How can a binder grip a surface where greasy side chains sit right beside charged ones? The site on this target, a VRR-NUC domain-containing protein, pairs a partly hydrophobic helix with a strand bearing aromatic and basic residues. The binder is a nanobody. Every complex described here is a computer model, and every outcome is a prediction, not a measurement.

Target sequence: MKSEHQIQSEIMLAVSQAGNKIFRSNVGKVQMIDGRWFDTGLPKGHADLYGFRPDGQVFYIEVKSETGRVRPDQINFLETMRKNGALAGIARSVEDAMEIINGKAHES

Starting nanobody: QVQLVESGGGMVQPGGSLRLSCAASGFTFENQDMSWVRRAPGKGPEWVSTIKAGSGATSYADSVKGRFTISRDNAKNTLYLQMNSLKPEDTALYYCATDVLEDGGLDYHWGQGTQVTVSS

Folding the sequences together gives this model.
Amino acid sequence: MKSEHQIQSEIMLAVSQAGNKIFRSNVGKVQMIDGRWFDTGLPKGHADLYGFRPDGQVFYIEVKSETGRVRPDQINFLETMRKNGALAGIARSVEDAMEIINGKAHES
Amino acid sequence: QVQLVESGGGMVQPGGSLRLSCAASGFTFENQDMSWVRRAPGKGPEWVSTIKAGSGATSYADSVKGRFTISRDNAKNTLYLQMNSLKPEDTALYYCATDVLEDGGLDYHWGQGTQVTVSS
């Protein structure tokens, strides 16, 4: 059974190799190497991965392991992004991720 | 400019060993988690191993646990993968990869890969 970390790494490579830009987000506060805390400013529920296609279409991908539970704030984030014209969804595999980014933008 | 250059691949028989290297430049290597990801012919990418910055904590895919060892030399900006007890299913193009922090985001980078072929 693949871990969330394994799935994220696989998705990032596949999506990059398909010609897209993809980034990993950090949500909340993180401790820097020097011990200081940094607030990333991203909303609770922000997707794990995000990016854009060569045509400029933005996408957001919440990555879950096979058994991982999707939180309500994550669902709300994805729905909000879809409503505003982004491709957005939950991926448990590279195939899921590629289906998300190969879809069309939702009209909002 | 971020560059990742993998080397050390080749053809070996089952049970053999190889040591892969990844030369990194264009970023502060010691601050970045580094990963190996492989792509077998006709298949999607498979995560292999990660070594964390700072702690140096390592993790491995179940399929390679006990056979592969990830390591890094921060003084040389080089990532390594020692592969022992190689099997035909390890045949793949092996990439090193990392996220590099740019302008408030982590930009994903990967090299061109180094081919490992395990066959009789």
């Amino acid at each position: 059974m693949k871990s969330e970390h394994q799935i994220q790494s696989e998705i990032m490579l596949a999506v990059s190799q398909a010609g897209n830009k993809i980034f990993r987000s950090n949500v909340g506060k993180v401790q820097m190497i020097d011990g200081r805390w940094f607030d990333t400013g991203l909303p609770k529920g922000h997707a794990d991965l995000y990016g854009f296609r060569p045509d400029g279409q933005v996408f957001y991908i919440e990555v879950k392991s096979e058994t991982g539970r999707v939180r309500p704030d994550q669902i709300n984030f994805l729905e909000t992004m879809r409503k505003n014209g982004a491709l957005a969804g939950i991926a448990r595999s590279v195939e899921d991720a590629m289906e998300i980014i190969n879809g069309k933008a939702h009209e909002s | 400019q971020v560059q990742l250059v993998e080397s050390g691949g080749g053809m070996v028989q089952p049970g053999g060993s190889l040591r892969l290297s990844c030369a990194a430049s264009g970023f502060t290597f010691e601050n970045q988690d580094m990963s190996w990801v492989r792509r077998a012919p006709g298949k999607g990418p498979e995560w292999v191993s990660t070594i964390k910055a700072g702690s140096g904590a390592t993790s491995y895919a179940d399929s390679v646990k006990g056979r592969f060892t990830i390591s890094r030399d921060n003084a040389k900006n080089t990532l390594y993968l020692q592969m022992n007890s190689l099997k035909p299913e390890d045949t793949a193009l092996y990439y090193c990869a990392t996220d590099v922090l740019e302008d408030g985001g982590l930009d994903y980078h990967w090299g061109q890969g180094t081919q490992v072929t395990v066959s009789s």

Numbering runs sequentially along each chain, not by an antibody scheme. Substitutions are always in the binder, and each mutant is compared with the parent sequence, the best design up to that point.

## Mutant 1

Does the binder bind the target better with Leu106Tyr?

Result: Yes, predicted binding is better. In the CDR3 loop, Leu106 only grazes target Ile22, Phe23, Arg24 and Asn26, and tyrosine grazes just Phe23, so the contacts do not explain the gain. Tyr106 enters the parent sequence.

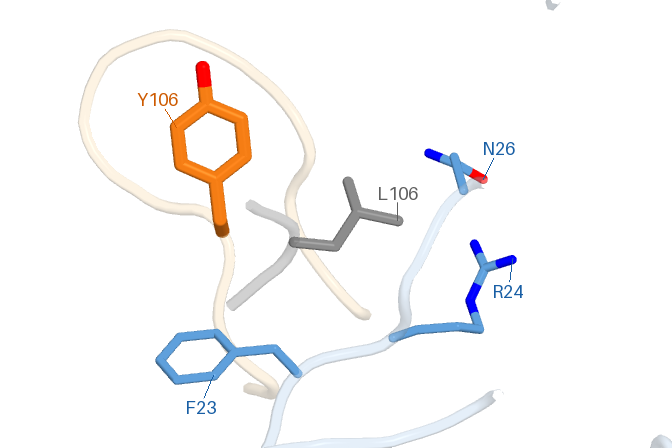
Leu106Tyr, with the old side chain in gray, the new one in orange, and target Phe23, Arg24 and Asn26 in blue. The close-ups each come from a single predicted structure, whose polar contacts are dashed; the text follows the consensus of the predictions, so the two can differ.

## Mutant 2

Would the Asn31Ile/Asp99Tyr/Leu101Thr/Tyr108Thr mutant lose grip on the target?

Result: Yes, its modelled grip loosens. Position 99 trades a salt bridge with target Arg24 for a hydrogen bond to that residue's backbone and packing against Met12 and Phe23. Tyr108 covers target Met12, Leu13 and Ser16, whereas threonine reaches only Leu13, and some framework packing also disappears. Ile31 and Thr101 make no lasting contact. The blame cannot be assigned to one substitution, and none is kept.

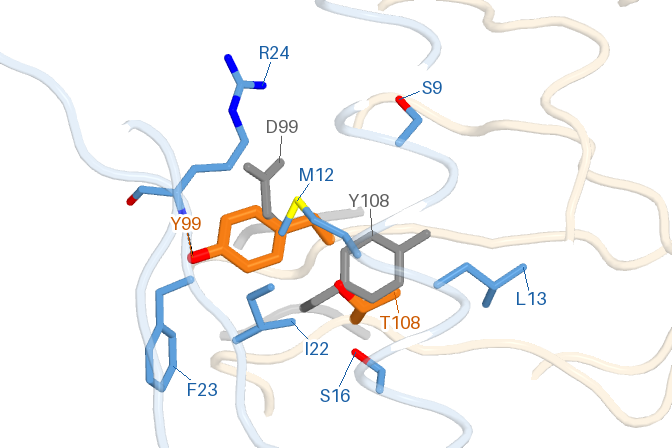
Tyr108Thr and Asp99Tyr near target Met12, Leu13, Ser16, Phe23 and Arg24.

## Mutant 3

Does Tyr108Met leave binding better or worse than in the parent sequence?

Result: Far worse, by prediction. Methionine at this CDR3 position holds only target Met12. Binder Trp47 also loses target His5 and Ser9, and binder Trp110 its hydrogen bond to target Ser16. A flexible hydrophobic chain seems a poor replacement for a broad ring.

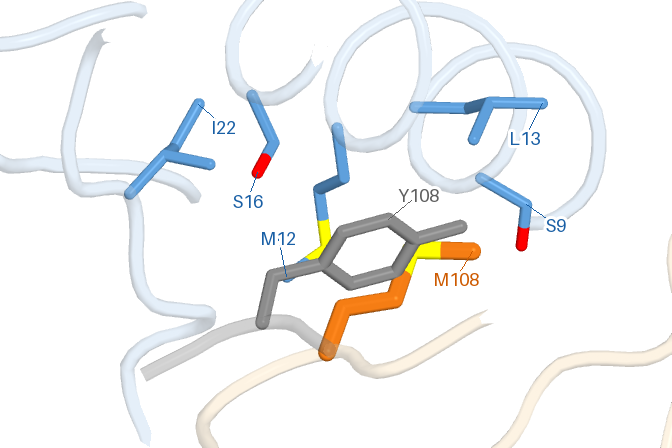
Tyr108Met beside target Met12, Leu13 and Ser16.

## Mutant 4

In what direction, if any, would Tyr108Thr alone move binding?

Result: Sharply downward in the model, which no longer places the binder reliably. Threonine is probably too small to span target Met12, Leu13 and Ser16. Why it costs less with its companions in mutant 2 is uncertain.

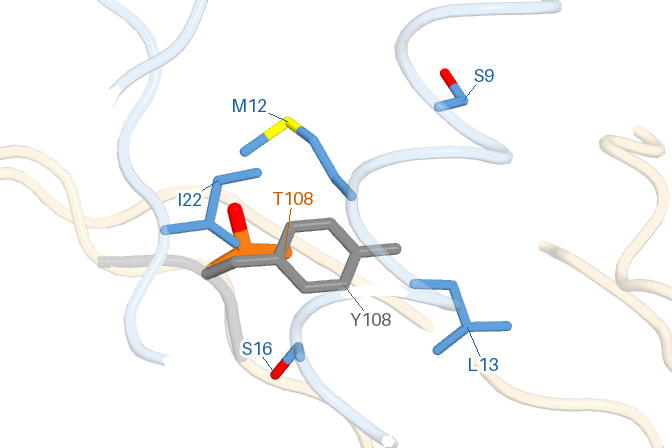
Tyr108Thr, laid onto the parent's pose, near target Met12, Leu13 and Ser16.

## Mutant 5

Does Asp99Ser/Tyr106Phe/Asp107Ser/Tyr108Trp make the association less stable?

Result: Yes, it is predicted to be much less stable, with no dependable binding arrangement. The parent's Asp99 and Asp107 form salt bridges with target Arg24 and Lys21, respectively. The serines remove both charges, and tryptophan may crowd the helix, but these effects cannot be separated.

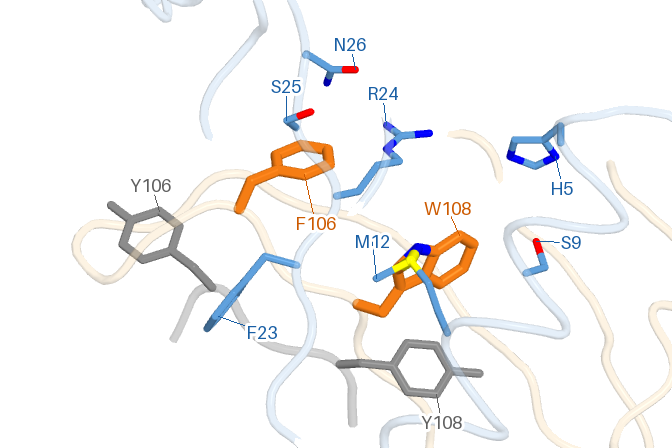
Tyr108Trp and Tyr106Phe with target Ser9, Met12, Phe23 and Arg24.

## Mutant 6

Is binding increased, decreased or unchanged by Asn31Ile/Tyr106Val/Asp107Glu/Tyr108Lys?

Result: Computed binding is greatly decreased, and the binder's position becomes uncertain. Lysine puts a charge where a ring lay against target Met12 and Leu13. That is a plausible cost, although the other substitutions may contribute.

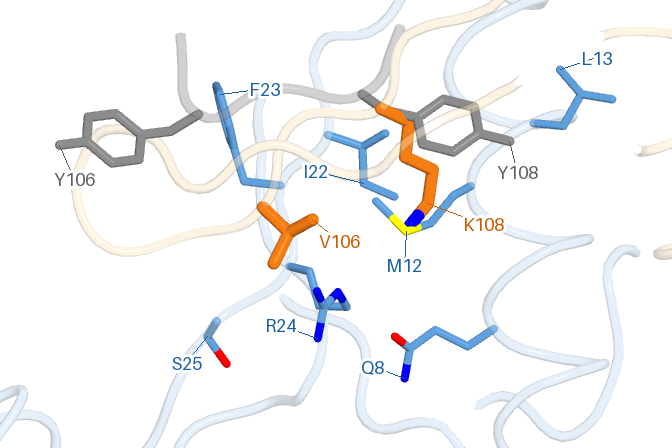
Tyr108Lys and Tyr106Val, overlaid on the parent's pose, with target Met12, Leu13, Phe23 and Arg24.

## Mutant 7

Does the binder bind better with Gln32Thr/Asp99Ala/Asp107Glu/Tyr108Phe?

Result: No, predicted binding is about the same. Ala99 gives up the salt bridge to target Arg24, but Glu107 preserves the one to Lys21 and the packing against Phe23. Phe108 covers the same helix residues as tyrosine and adds a backbone hydrogen bond with target Ile22. Binder Tyr106 gains packing and a backbone hydrogen bond with target Arg24, while position 32 stays out of the interface. Gains may offset losses, and the parent sequence is retained.

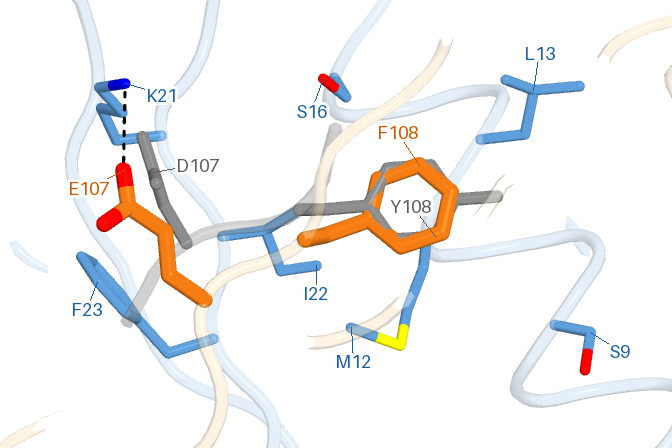
Tyr108Phe and Asp107Glu with target Met12, Leu13, Lys21, Ile22 and Phe23.

## Mutant 8

If the Tyr108Ile mutant were made, would it lose grip?

Result: Yes, its grip is expected to loosen. Isoleucine keeps target Met12 and Leu13 but misses Ser16. In the framework, Pro45 loses target Glu10, and Trp47 loses target His5 and Ser9. Hydrophobicity without the ring's reach appears insufficient.

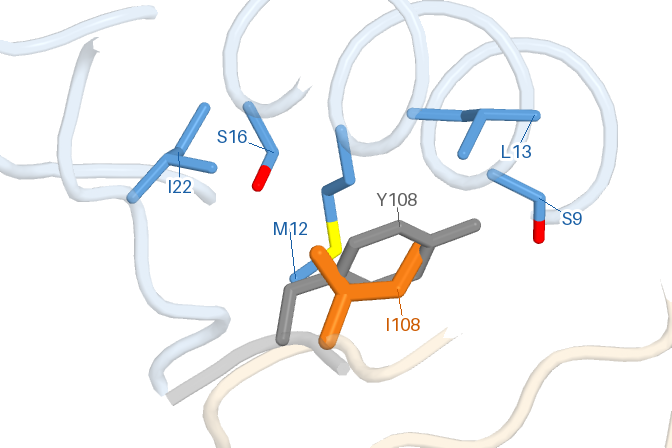
Tyr108Ile beside target Ser9, Met12, Leu13 and Ser16.

## Mutant 9

Is binding better or worse with Tyr108Leu?

Result: Much worse in the model. Leucine, like isoleucine, misses target Ser16 and sheds the same framework contacts. Binder Tyr106 gains a backbone hydrogen bond with target Arg24 and packing against Asn26, apparently too little to compensate. The contacts leave unexplained why the drop exceeds isoleucine's.

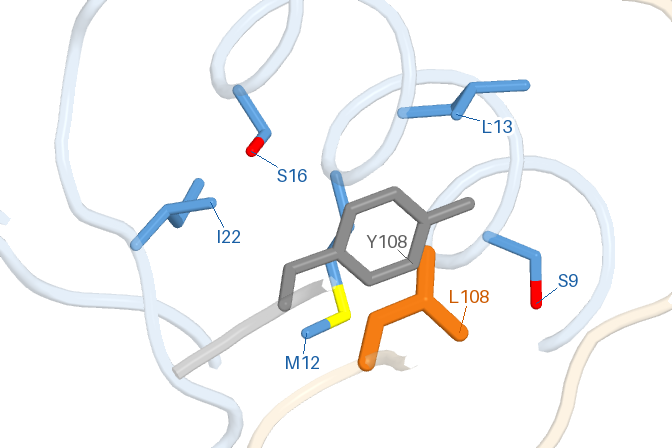
Tyr108Leu with target Met12, Leu13 and Ser16.

## Mutant 10

Which way, if at all, would Gly105Phe move binding?

Result: Upward, by prediction. Gly105 in CDR3 has no persistent contact, whereas phenylalanine rests against target Phe23 and Tyr50. Neighbouring Tyr106 also settles against target Arg24. Burying aromatic surface against another ring is the likely benefit, and Phe105 joins the parent sequence.

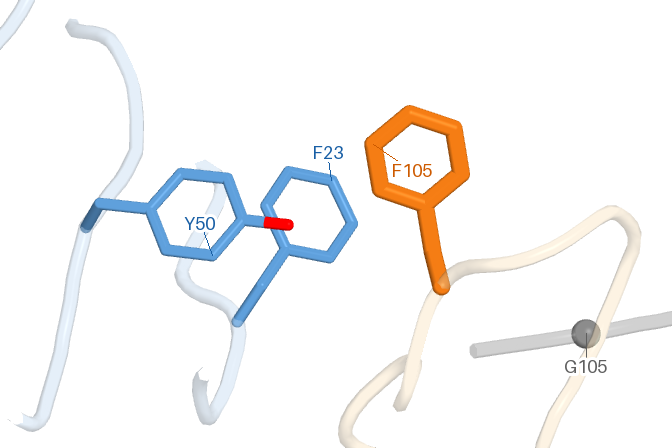
Gly105Phe, with the old binder laid onto the new pose, beside target Phe23 and Tyr50.

## Mutant 11

With Phe105 present, does Tyr108Ile make the association less stable?

Result: Yes, computed stability falls steeply. Isoleucine again misses target Ser16, and binder Pro45, Trp47 and Tyr95 each lose some packing along the helix. The added ring at 105 does not seem to make the one at 108 dispensable.

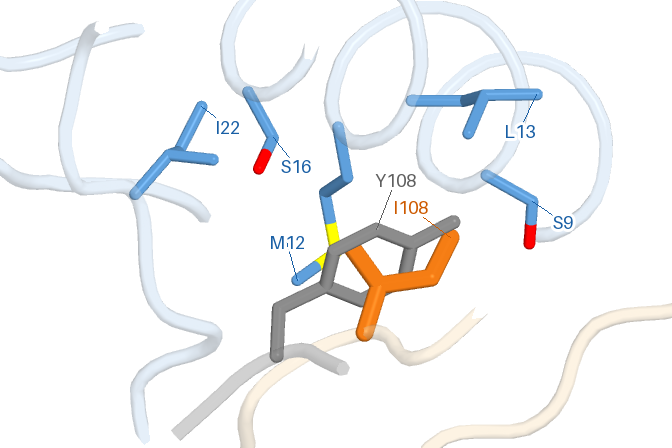
Tyr108Ile near target Met12, Leu13, Ser16 and Ile22.

## Mutant 12

Does Tyr106Pro increase binding, decrease it or leave it unchanged?

Result: Predicted binding decreases greatly. Tyr106 now lies against target Arg24 and Asn26, while proline merely brushes Phe23, and binder Trp47 loses target Ser9. Proline restricts the backbone and lacks an amide hydrogen, so it may distort CDR3.

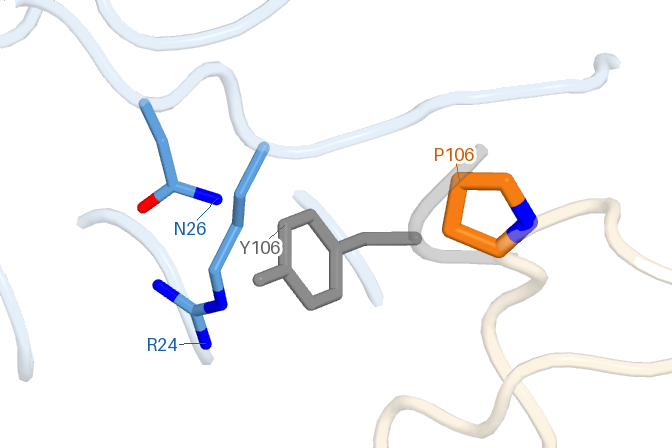
Tyr106Pro beside target Arg24 and Asn26.

## Mutant 13

Does the binder bind better with Asp99Tyr/Phe105His/Tyr106Phe/Tyr108Trp?

Result: No, it is predicted to bind far worse, and no trustworthy placement emerges. The substitutions remove the charge facing target Arg24, put a more polar ring by Phe23 and Tyr50, and enlarge the ring on the helix. Any of the four could contribute.

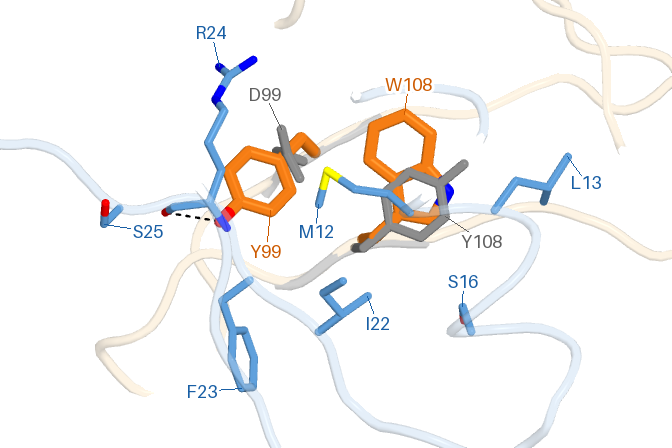
Tyr108Trp and Asp99Tyr with target Met12, Leu13, Phe23 and Arg24.

## Mutant 14

Would a mutant carrying only Tyr108Phe lose grip?

Result: Yes, its modelled grip loosens. Phenylalanine still covers target Met12, Leu13 and Ser16, so the contacts offer no explanation. Tyrosine's hydroxyl seems to matter, and the different sequence of mutant 7 may mask its loss. Tyr108 stays.

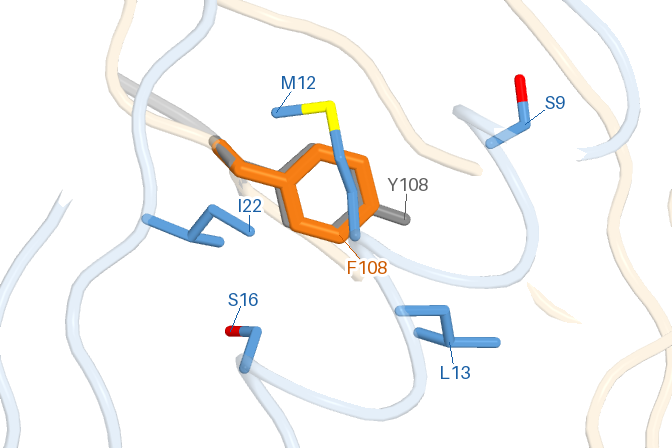
Tyr108Phe beside target Met12, Leu13 and Ser16.

## Mutant 15

Does Glu30Gly/Gln32Thr/Ala53Gly/Tyr106Leu leave binding better or worse?

Result: Better, according to the prediction. Positions 30 and 32 in CDR1 and 53 in CDR2 make no lasting contact before or after. Leu106 lies against target Arg24 and Asn26, just as tyrosine does. The contacts do not account for the gain, and no single substitution can be credited. All four enter the parent sequence.

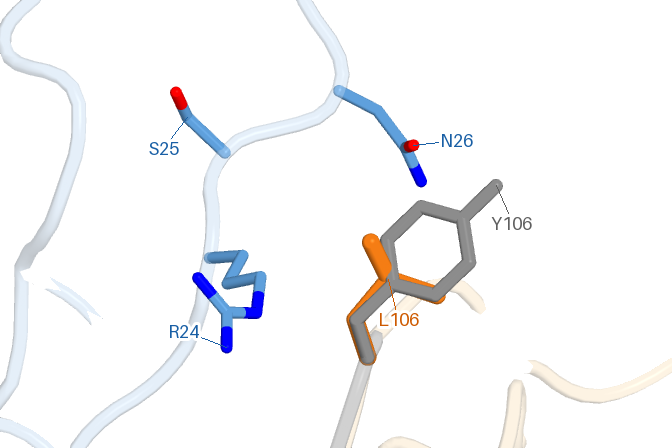
Tyr106Leu with target Arg24, Ser25 and Asn26.

## Mutant 16

In what direction, if any, would Phe105Trp move binding?

Result: Predicted binding stays about where it is. Tryptophan keeps target Phe23 but not Tyr50. Binder Asp99 and Leu106 lose packing against target Arg24, as does Asp107 against target Phe23. The larger ring may compensate, but it brings no advantage, so Phe105 remains.

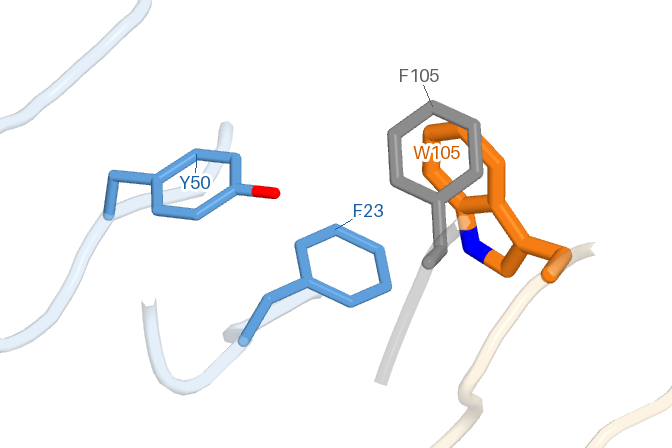
Phe105Trp beside target Phe23 and Tyr50.

## Mutant 17

Does Asp107Gly make the association less stable?

Result: Yes, the modelled association is far less stable. Asp107 pairs with target Lys21 and lies against Phe23, whereas glycine only skims Ile22 and Phe23. Binder Asp99 and Phe105 also lose packing with target Arg24 and Tyr50, respectively. The lost charge and a floppier loop may both matter, and Asp107 is kept.

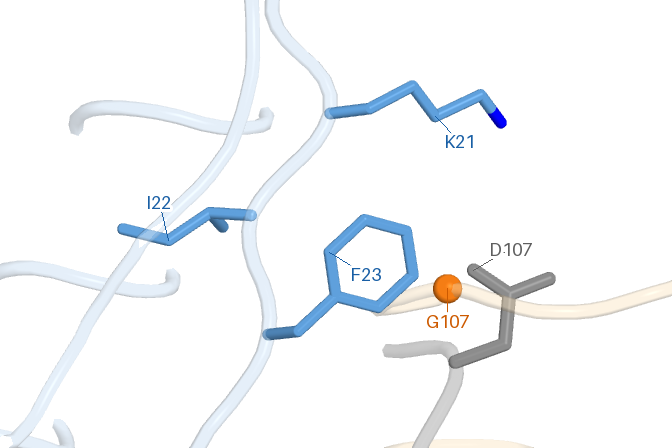
Asp107Gly near target Lys21, Ile22 and Phe23.

## What does this target want from a binder?

The best design in the series is mutant 15, which is predicted to bind far better than the start and has a confidently modelled interface. It differs from the start by Glu30Gly/Gln32Thr/Ala53Gly/Gly105Phe, position 106 having returned to leucine.

Final nanobody: QVQLVESGGGMVQPGGSLRLSCAASGFTFGNTDMSWVRRAPGKGPEWVSTIKGGSGATSYADSVKGRFTISRDNAKNTLYLQMNSLKPEDTALYYCATDVLEDGFLDYHWGQGTQVTVSS

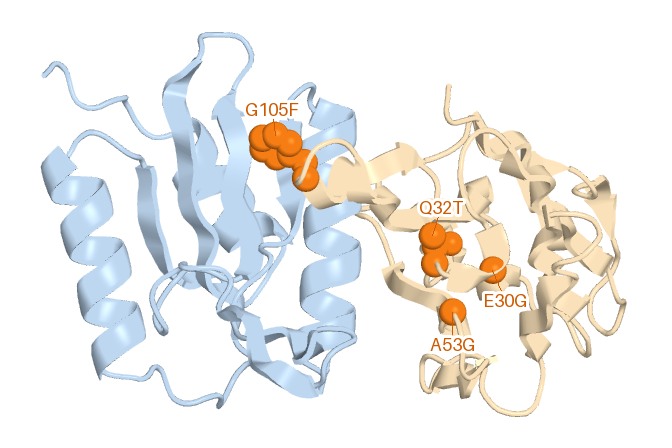
The final complex, with the target in pale blue, the binder in pale orange and side chains that differ from the start as orange spheres.

The predictions favor broad hydrophobic coverage of the target helix, edged with hydrogen bonds. Binder framework residues Val37, Pro45, Tyr95 and Trp110 surround target Leu13, while Trp47 lies along target His5, Gln6, Ser9 and Glu10. Binder Arg39 and Tyr95 hydrogen-bond to target Gln17, Thr50 to target His5, and Trp110 to target Ser16. These framework positions are never varied, so their importance is inferred from contacts alone.

In CDR3, the predictions favor tyrosine at 108 over target Met12, Leu13 and Ser16, and phenylalanine or tryptophan at 105 against target Phe23. Position 107 suits an acid facing target Lys21: aspartate, or possibly glutamate. Position 106 accepts leucine or tyrosine. Asp99 pairs with target Arg24, although one combined mutant loses that bridge without a net penalty.

The predictions argue against small or aliphatic side chains at 108, where even phenylalanine falls short, and against proline at 106 and glycine at 105 or 107. Tryptophan and lysine at 108 are also suspect, though they appear only alongside other substitutions.